# Nanobody replacements against 4-hydroxybenzoyl-CoA thioesterase

Target, bacterial 4-hydroxybenzoyl-CoA thioesterase: MFKINMQVRDYECDLQGIVNNAVYMNYLEHARHEFLLDNNVNFVELSQQGIDLVVVKAEIEFKKSLKPADKFYVTILAKLDGRVRMKFIQNIFLEDGTLIVSATITGVVTKNGRPIKPNLGFL

Starting nanobody, numbered sequentially like the target: QVQLQESGGGLVQAGGSLRLSCAASGSLSSFYYIGWYRQAPGKQRELVAVIHEDVTDYADSVKGRFTISRDNAKNTVYLQMDSLRPEDTAVYYCNAISRSGEADQYWGQGTQVTVSS

A model of the two together, with the target as the first chain:
């Protein structure tokens, strides 16, 4: 199962001393990139061939806030969603298992701008 | 309001099997994500198996040996543990995450699994 450990950086927090909501999208995206690399999918290289992963929907629920220096991890489950879509079920937890964010990210793989069936080898 | 209660732990010899149960006091359909965690002495709690709708996944250390499943009619999630090893010795916890717009996650009290060599 894919899991990546991360830690809040000071500059990610707002004046109230908690992580800004937009920053969680960055944590989720970083986790997706590392997940794909761990499965031998390098979208930097694929993009040079006209193959891109385009996020078309993000459903995010903010359950609790992260604070400066908090250590957390992001989990990912990936599944196909119809012919051309895929979903990333991503959760953010503190090290003790406390749920911070629950998210479902829907993406489409395109070749030269046209949706194609995902052929990533790990689904 | 929802309560989770684990059962089925115990002492078993290496190579043996156990089935853990996690009984929910409400409908399983109210959860979008259900998992089994374990915590061995001196270690952090680790995620062992998850079920989200019809998708399941497992920690690498248990793939091929453990199976998560659910019975919606009984409001119960199972962890079938086969080919048990001494390193599987831990307290096993059930965890569930509510669907959108509901309260947080729920934890059971845990059930001890001890695998003797």
């Amino acid at each position: 199962m894919f899991k990546i450990n991360m830690q809040v950086r000071d500059y990610e927090c707002d004046l109230q001393g908690i992580v800004n909501n937009a920053v969680y999208m960055n944590y989720l995206e970083h986790a997706r990139h590392e997940f794909l690399l761990d499965n031998n999918v390098n979208f930097v290289e694929l993009s040079q061939q006209g193959i891109d992963l385009v996020v078309v929907k993000a459903e995010i629920e903010f359950k609790k806030s992260l604070k400066p220096a908090d250590k957390f991890y992001v989990t990912i489950l990936a599944k196909l969603d119809g012919r051309v879509r895929m979903k990333f079920i991503q959760n953010i937890f503190l090290e003790d298992g406390t749920l911070i964010v629950s998210a479902t990210i829907t993406g489409v793989v395109t070749k030269n701008g046209r949706p194609i069936k995902p052929n990533l080898g790990f689904l | 309001q929802v309560q989770l209660q684990e059962s089925g732990g115990g002492l078993v010899q290496a190579g043996g099997s156990l089935r853990l149960s996690c009984a929910a006091s409400g409908s399983l359909s109210s959860f979008y994500y259900i998992g089994w965690y374990r915590q061995a002495p001196g270690k952090q709690r680790e995620l062992v198996a998850v079920i989200h709708e019809d998708v399941t996944d497992y920690a690498d250390s248990v793939k091929g040996r453990f199976t998560i499943s659910r019975d919606n009619a009984k409001n119960t999630v199972y962890l079938q543990m086969d080919s048990l090893r001494p390193e599987d010795t831990a307290v096993y916890y059930c965890n569930a995450i509510s669907r959108s717009g509901e309260a947080d996650q729920y934890w059971g009290q845990g059930t001890q699994v001890t695998v003797s060599s």

All structures and binding effects here are model predictions, and experiments might show something different.

## CDR1, CDR2 and the CDR3 loop

The first design, Y32Q+E102N, was predicted to impair binding severely. Binder Y32 in CDR1 had hydrogen-bonded to target N91 and rested against target S102, while E102 in CDR3 had no stable partner. The variant could not be placed reliably, so there were no new contacts to interpret, and the starting nanobody remained the best design so far.

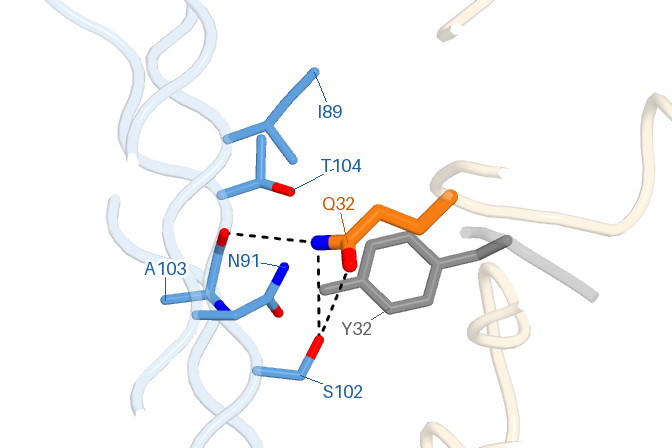
Y32Q near target I89, N91 and S102, with the old side chain in gray, the new one in orange and target residues in blue. Here and below, any dashes link polar atoms that lie close in one sampled model; the discussion ignores those that don't recur across predictions.

With D57E+E102D, predicted affinity decreased sharply. D57 in CDR2 had lain against target M1 and L77. Both replacements kept the negative charge and changed only its reach, yet no dependable binding mode emerged, and the old contacts did not explain why.

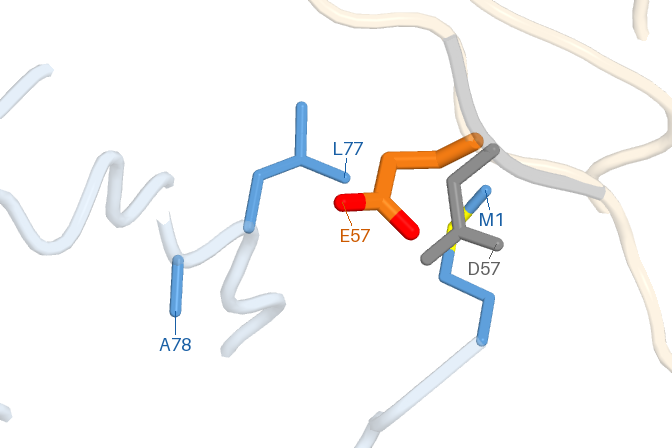
D57E laid onto the earlier pose, beside target M1 and L77.

I34M+H52Y+G101S+E102R greatly reduced predicted binding. Of these binder positions, only H52 had made a firm contact, with target I89, while G101 grazed target E61. A larger ring at 52 may have fitted poorly, but the pose was uncertain and the other replacements could equally have been responsible.

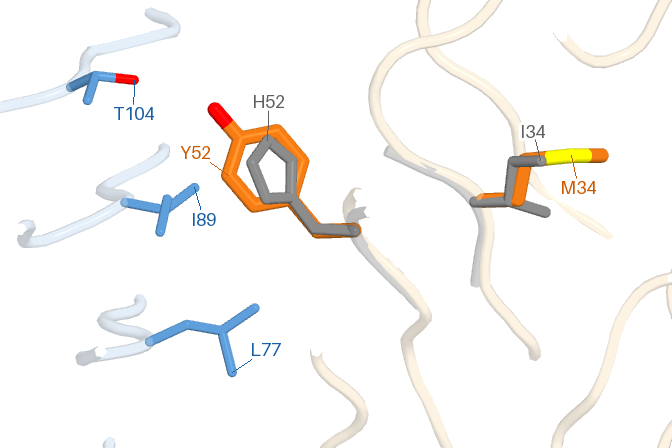
H52Y and I34M laid onto the earlier pose, near target L77 and I89.

Y58I+G101A was predicted to be very harmful, and the model settled on no clear complex. Binder Y58 had formed a backbone-to-backbone hydrogen bond with target M1, which isoleucine could in principle keep. A change in loop shape was one possibility, since glycine allows backbone angles that alanine disfavors.

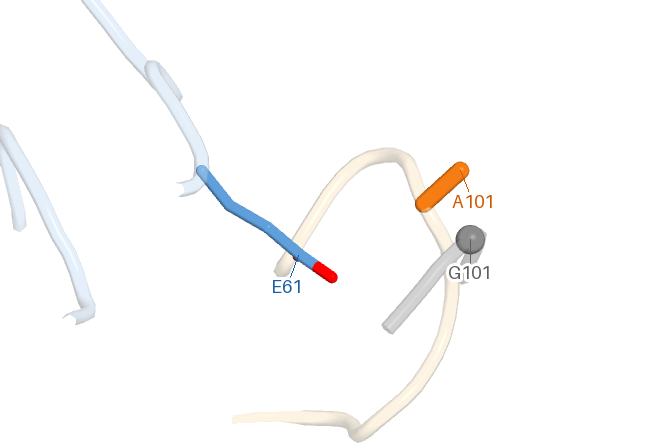
G101A laid onto the earlier pose, next to target E61.

Predicted binding also fell steeply with Y32W+V50I+S100H+Q105M, which gave no trustworthy pose. Binder V50 had touched target M1 and L77, and Q105 had hydrogen-bonded to the backbone of target G97 and L99. Methionine cannot replace those amide bonds, nor does tryptophan have the hydroxyl of Y32, so lost polar contacts may have contributed.

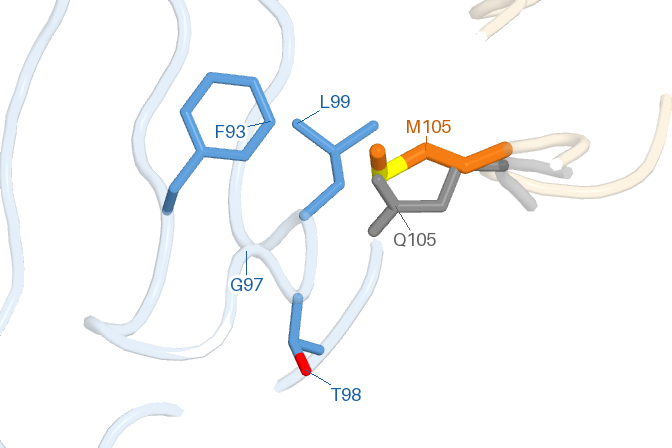
Q105M with target F93, G97, T98 and L99.

S98Y+S100L produced a large decrease in predicted affinity. Neither CDR3 serine had held a steady contact, and the bulkier variant had no well-defined position on the target. The contacts left this loss unexplained.

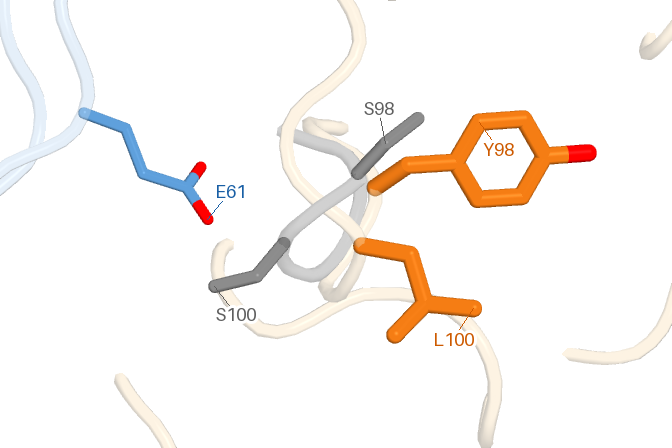
S100L and S98Y, with target E61.

## Position 32 and its partners in CDR2 and CDR3

Y32Q+A59F reduced predicted binding. Binder Q32 leaned on target I89 and hydrogen-bonded to target S102, but the tyrosine's bond to target N91 was gone. F59 only brushed target M1, as the alanine had, so the added ring apparently offered little in return.

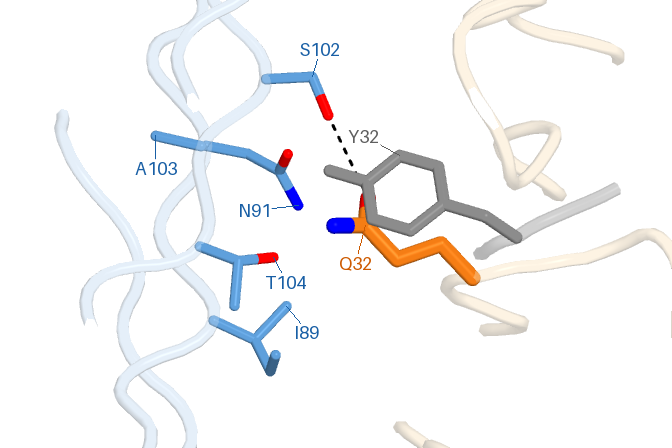
Y32Q among target I89, N91 and S102.

G101S+E102I was predicted to impair binding heavily. These CDR3 positions had contributed little direct contact, and the variant's placement was unreliable. As with the earlier replacements of G101, the loop may have needed glycine's flexibility, although that was not tested separately.

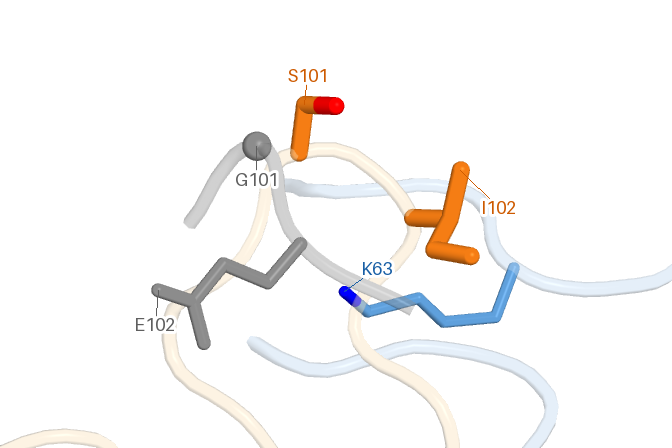
E102I and G101S laid onto the earlier pose, near target K63.

With Y32Q+D57Y, predicted affinity increased. The nanobody shifted on the target, and this time Q32 hydrogen-bonded to target N91 while touching I89. Binder Y57 lay against target M1 and K3, where the aspartate had touched M1 and L77. An aromatic ring plausibly suited the methionine and the lysine's hydrocarbon stem better than a short acid did.

The shift brought binder Y33 onto target M1, and framework Y37 into a hydrogen bond with target Y73 and contact with D96. Binder L47 left target M1, V50 left L77 and H52 left I89. Y32Q had fared poorly with other partners, which pointed toward D57Y or the combination. Both replacements were carried forward in the new best design so far.

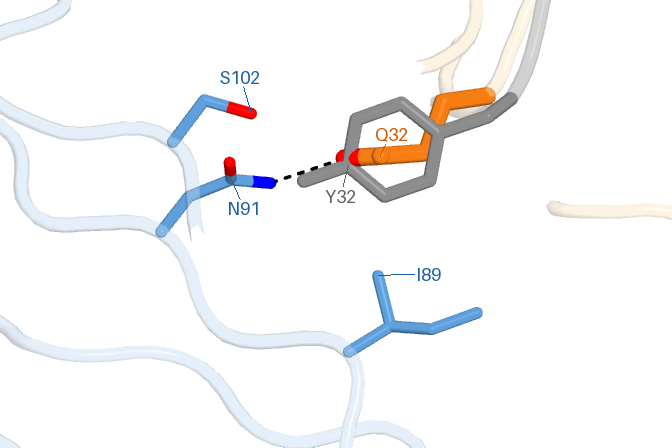
Y32Q with target I89, N91 and S102, the old binder laid onto the new pose.

## Position 33 and CDR3 beside target E61

Y33W+S100I greatly decreased predicted affinity relative to that design. Binder Y33 had rested on target M1, and S100 had no regular partner. Both replacements added nonpolar surface, but no credible pose showed where it would go.

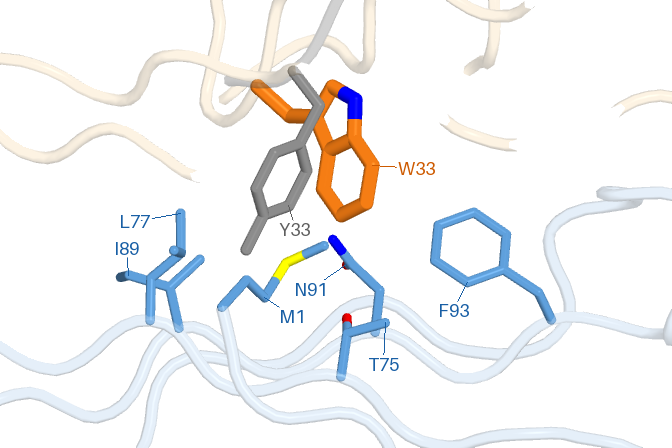
Y33W with target M1, T75, L77 and F93.

S100I+G101R was predicted to be strongly harmful as well. Binder G101 had sat at the edge of target E61, so an arginine might have seemed a natural match for that acid. The complex was too uncertain to support any such salt bridge, and the replacement again removed the loop's glycine.

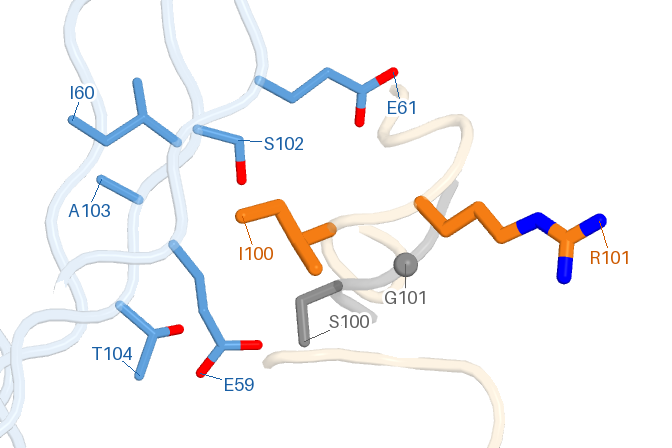
S100I and G101R beside target E59, I60, E61 and S102.

Y33W+S98G+S100I+E102N improved predicted binding. Binder W33 moved from target M1 to F2, T75 and F93, a largely nonpolar patch suited to a broad indole ring. I100 lay across target E59, I60, E61, S102 and A103, where the serine had found no lasting contact. The backbone of binder N102 hydrogen-bonded to target E61, as did that of binder G101 and A103.

Elsewhere, Q32 gained a hydrogen bond to target S102 and left I89, while binder V50 reached target F2 and H52 regained I89. Binder Y37 lost target D96, and L47 lost K3.

Y33W+S100I alone had been strongly unfavorable, so S98G, E102N or both made the difference in this context. G98 made no steady contact, but may have let the loop bend into place. N102 may have helped by removing a negative charge near target E61. All four replacements were kept in the best design so far.

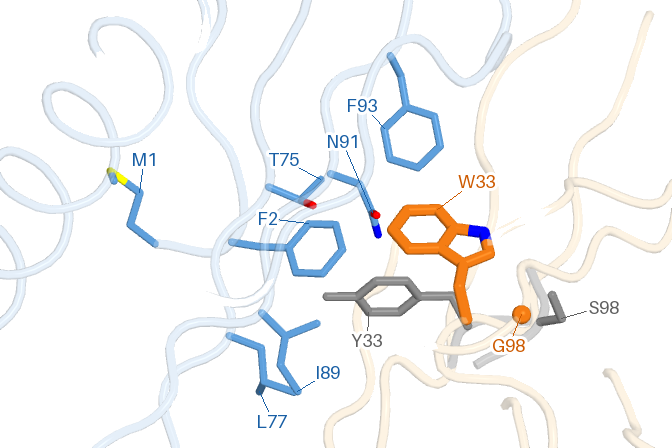
Y33W and S98G, with target M1, F2, T75 and F93.

## Contacts across the target's strands

Predicted binding was sharply reduced by Q32R+I97A+R99Y+G101R, and the pose became uncertain. Binder Q32 had bonded to target N91 and S102, I97 had covered target F93 and L99, and G101 had bonded to E61 through its backbone. Alanine probably left the hydrophobic patch underfilled, while the arginines may have disturbed the polar contacts.

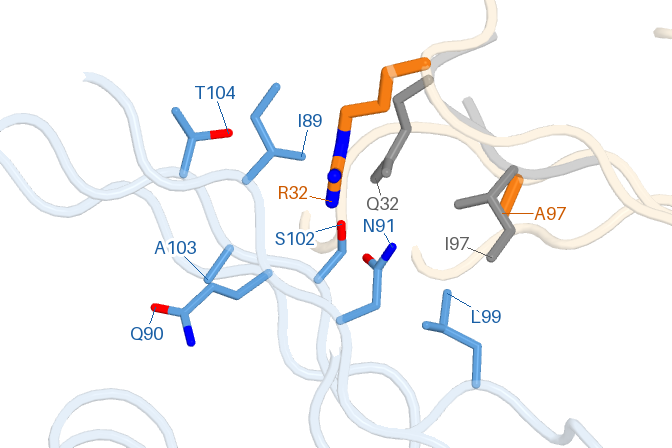
Q32R and I97A laid onto the earlier pose, near target N91, L99 and S102.

Q32N+W33I+Y57L+R99Y was predicted to impair binding. N32 made neither of the glutamine's hydrogen bonds, presumably because it was too short. I33 touched target I89 instead of F2, T75 and F93, and L57 moved from target F2 to M1 and L77. Binder Y99 stayed as peripheral as the arginine had been. Framework Y37 and R45 also lost their hold on target G97 and D96, so the cost may have been spread widely.

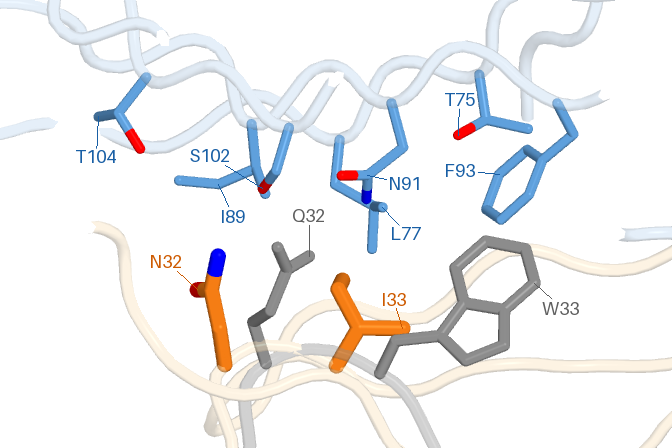
W33I and Q32N with target T75, I89, N91, F93 and S102.

For Q32F+V55I+Y57R+R99N, predicted affinity decreased greatly. Binder F32 rested on target I89, but its ring could not hydrogen-bond to N91 or S102. I55 traded target L77 for K79, R57 touched target F2 and L77, and N99 remained marginal. Binder W33 lost target F2, and framework Y37 and Q44 lost G97 and D96. This outcome also fitted a preference for glutamine at 32, without isolating it.

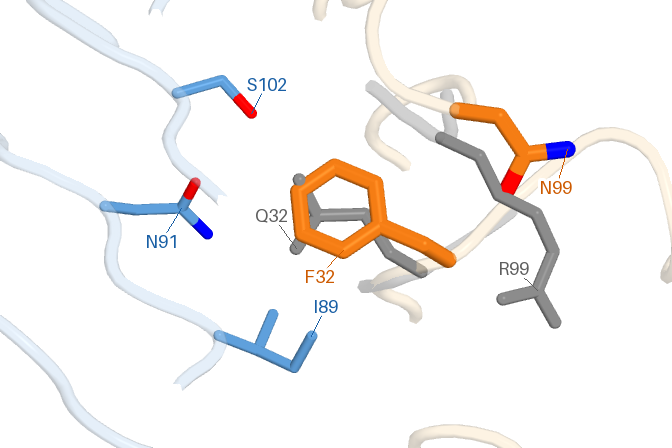
Q32F and R99N, with target I89, N91 and S102.

Y57K+I100S was predicted to be very harmful. Binder S100 hydrogen-bonded to target E59 but gave up the isoleucine's broad contact across the strands. K57 moved from target F2 to M1 and L77, and framework Q44 and R45 let go of target D96. The new hydrogen bond apparently could not offset these losses, and a charge beside nonpolar residues may have added to the cost.

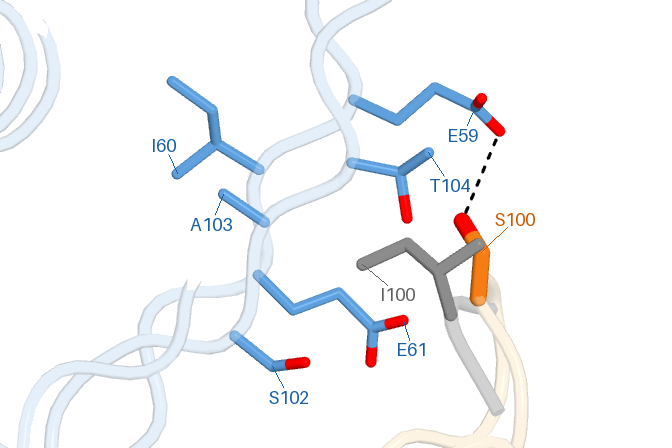
I100S against target E59, I60, E61, S102 and A103.

Y57W+I97W+I100V+A103L strongly reduced predicted binding and yielded no reliable complex. The replacements enlarged the binder side chains facing target F2, F93 and L99, shortened I100, and added bulk where binder A103 had bonded to target E61. All the new residues were hydrophobic, which suggested that shape mattered as well as chemistry.

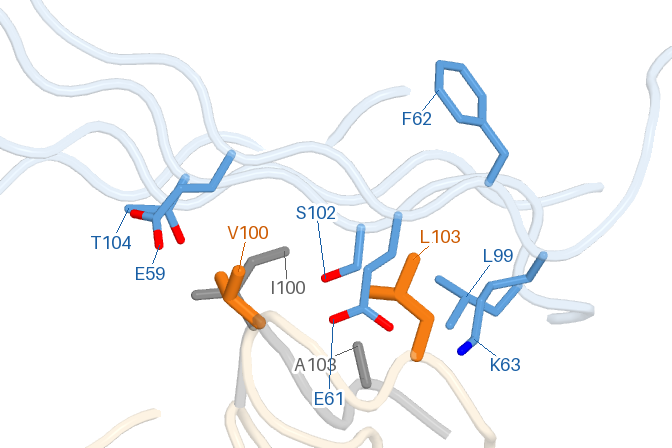
I100V and A103L laid onto the earlier pose, near target E59, E61 and K63.

A large drop in predicted affinity followed E53V+Y57W+I97F+I100P, again without a convincing pose. Binder E53 had formed a salt bridge with target K79 while touching L77 and I89, and valine could not supply that charge. Proline at 100 might have distorted the stretch bonded to target E61, and larger rings at 57 and 97 might have crowded their partners.

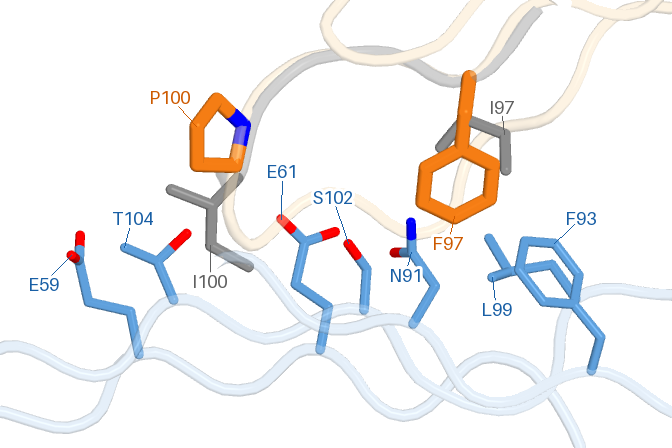
I100P and I97F laid onto the earlier pose, near target E59, E61, F93 and L99.

## CDR2 and the target's N-terminus

I34L+H52L was predicted to improve binding. Binder H52 had touched target F2, L77 and I89, whereas L52 settled against M1 and L77. Binder W33, V50 and Y57 all switched from target F2 to M1, forming a nonpolar cluster that plausibly suited leucine better than a polar imidazole. Position 34 had no steady target contact before or after, though an indirect effect could not be excluded. Both replacements were kept.

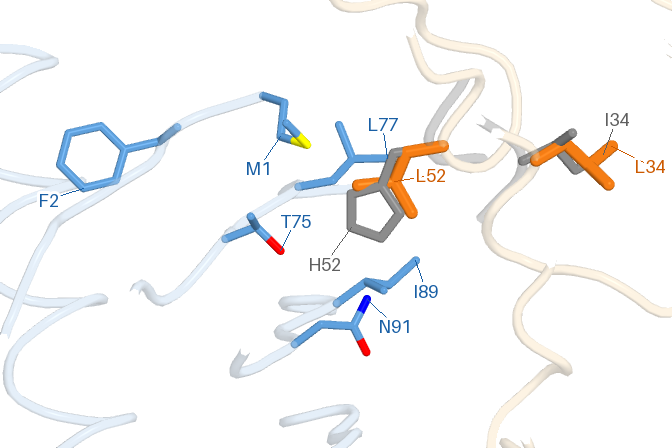
H52L and I34L, with target M1, F2, L77 and I89.

## What this target wants from a binder

The best design overall carried Y32Q+Y33W+I34L+H52L+D57Y+S98G+S100I+E102N. Its predicted binding was greatly improved over the start, and its interface was modelled with confidence.

Its sequence: QVQLQESGGGLVQAGGSLRLSCAASGSLSSFQWLGWYRQAPGKQRELVAVILEDVTYYADSVKGRFTISRDNAKNTVYLQMDSLRPEDTAVYYCNAIGRIGNADQYWGQGTQVTVSS

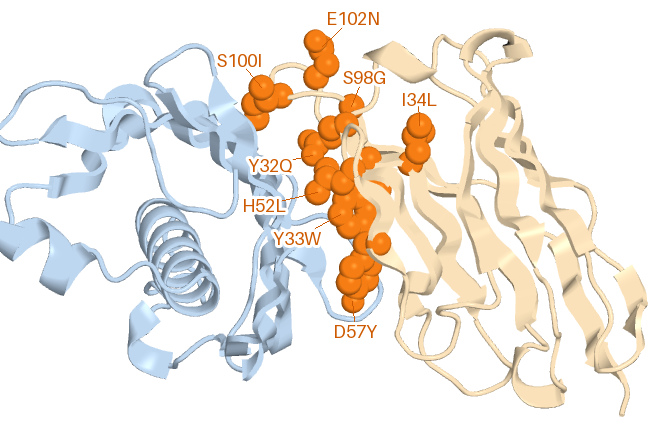
The whole final complex, with the target in pale blue, the binder in pale orange and side chains that differ from the start as orange spheres.

The predictions favored nonpolar and aromatic side chains around target M1 and L77, supplied by binder W33, V50, L52, V55 and Y57, with W33 also reaching T75 and F93. They favored isoleucine at binder 97 against target F93 and L99, and at 100 across the strands bearing target E59, E61 and S102.

The favored polar contacts were binder Q32 with target N91 and S102, binder E53 with target K79, and binder D104 with target K63. The backbone of binder residues 101 to 103 bonded to target E61, apparently helped by G98, N102 or both. Binder Q105 and framework Y37, Q44 and R45 held the target loop from E95 to L99.

The predictions argued against replacing binder G101, shrinking W33 or I100, changing the size of I97, putting a positive charge at 57, or giving up the hydrogen bonds at 32 and 105. Each warning came from combined replacements, and context mattered: Y32Q, Y33W, S100I and E102N all appeared in unfavorable designs before finding a place in the best one.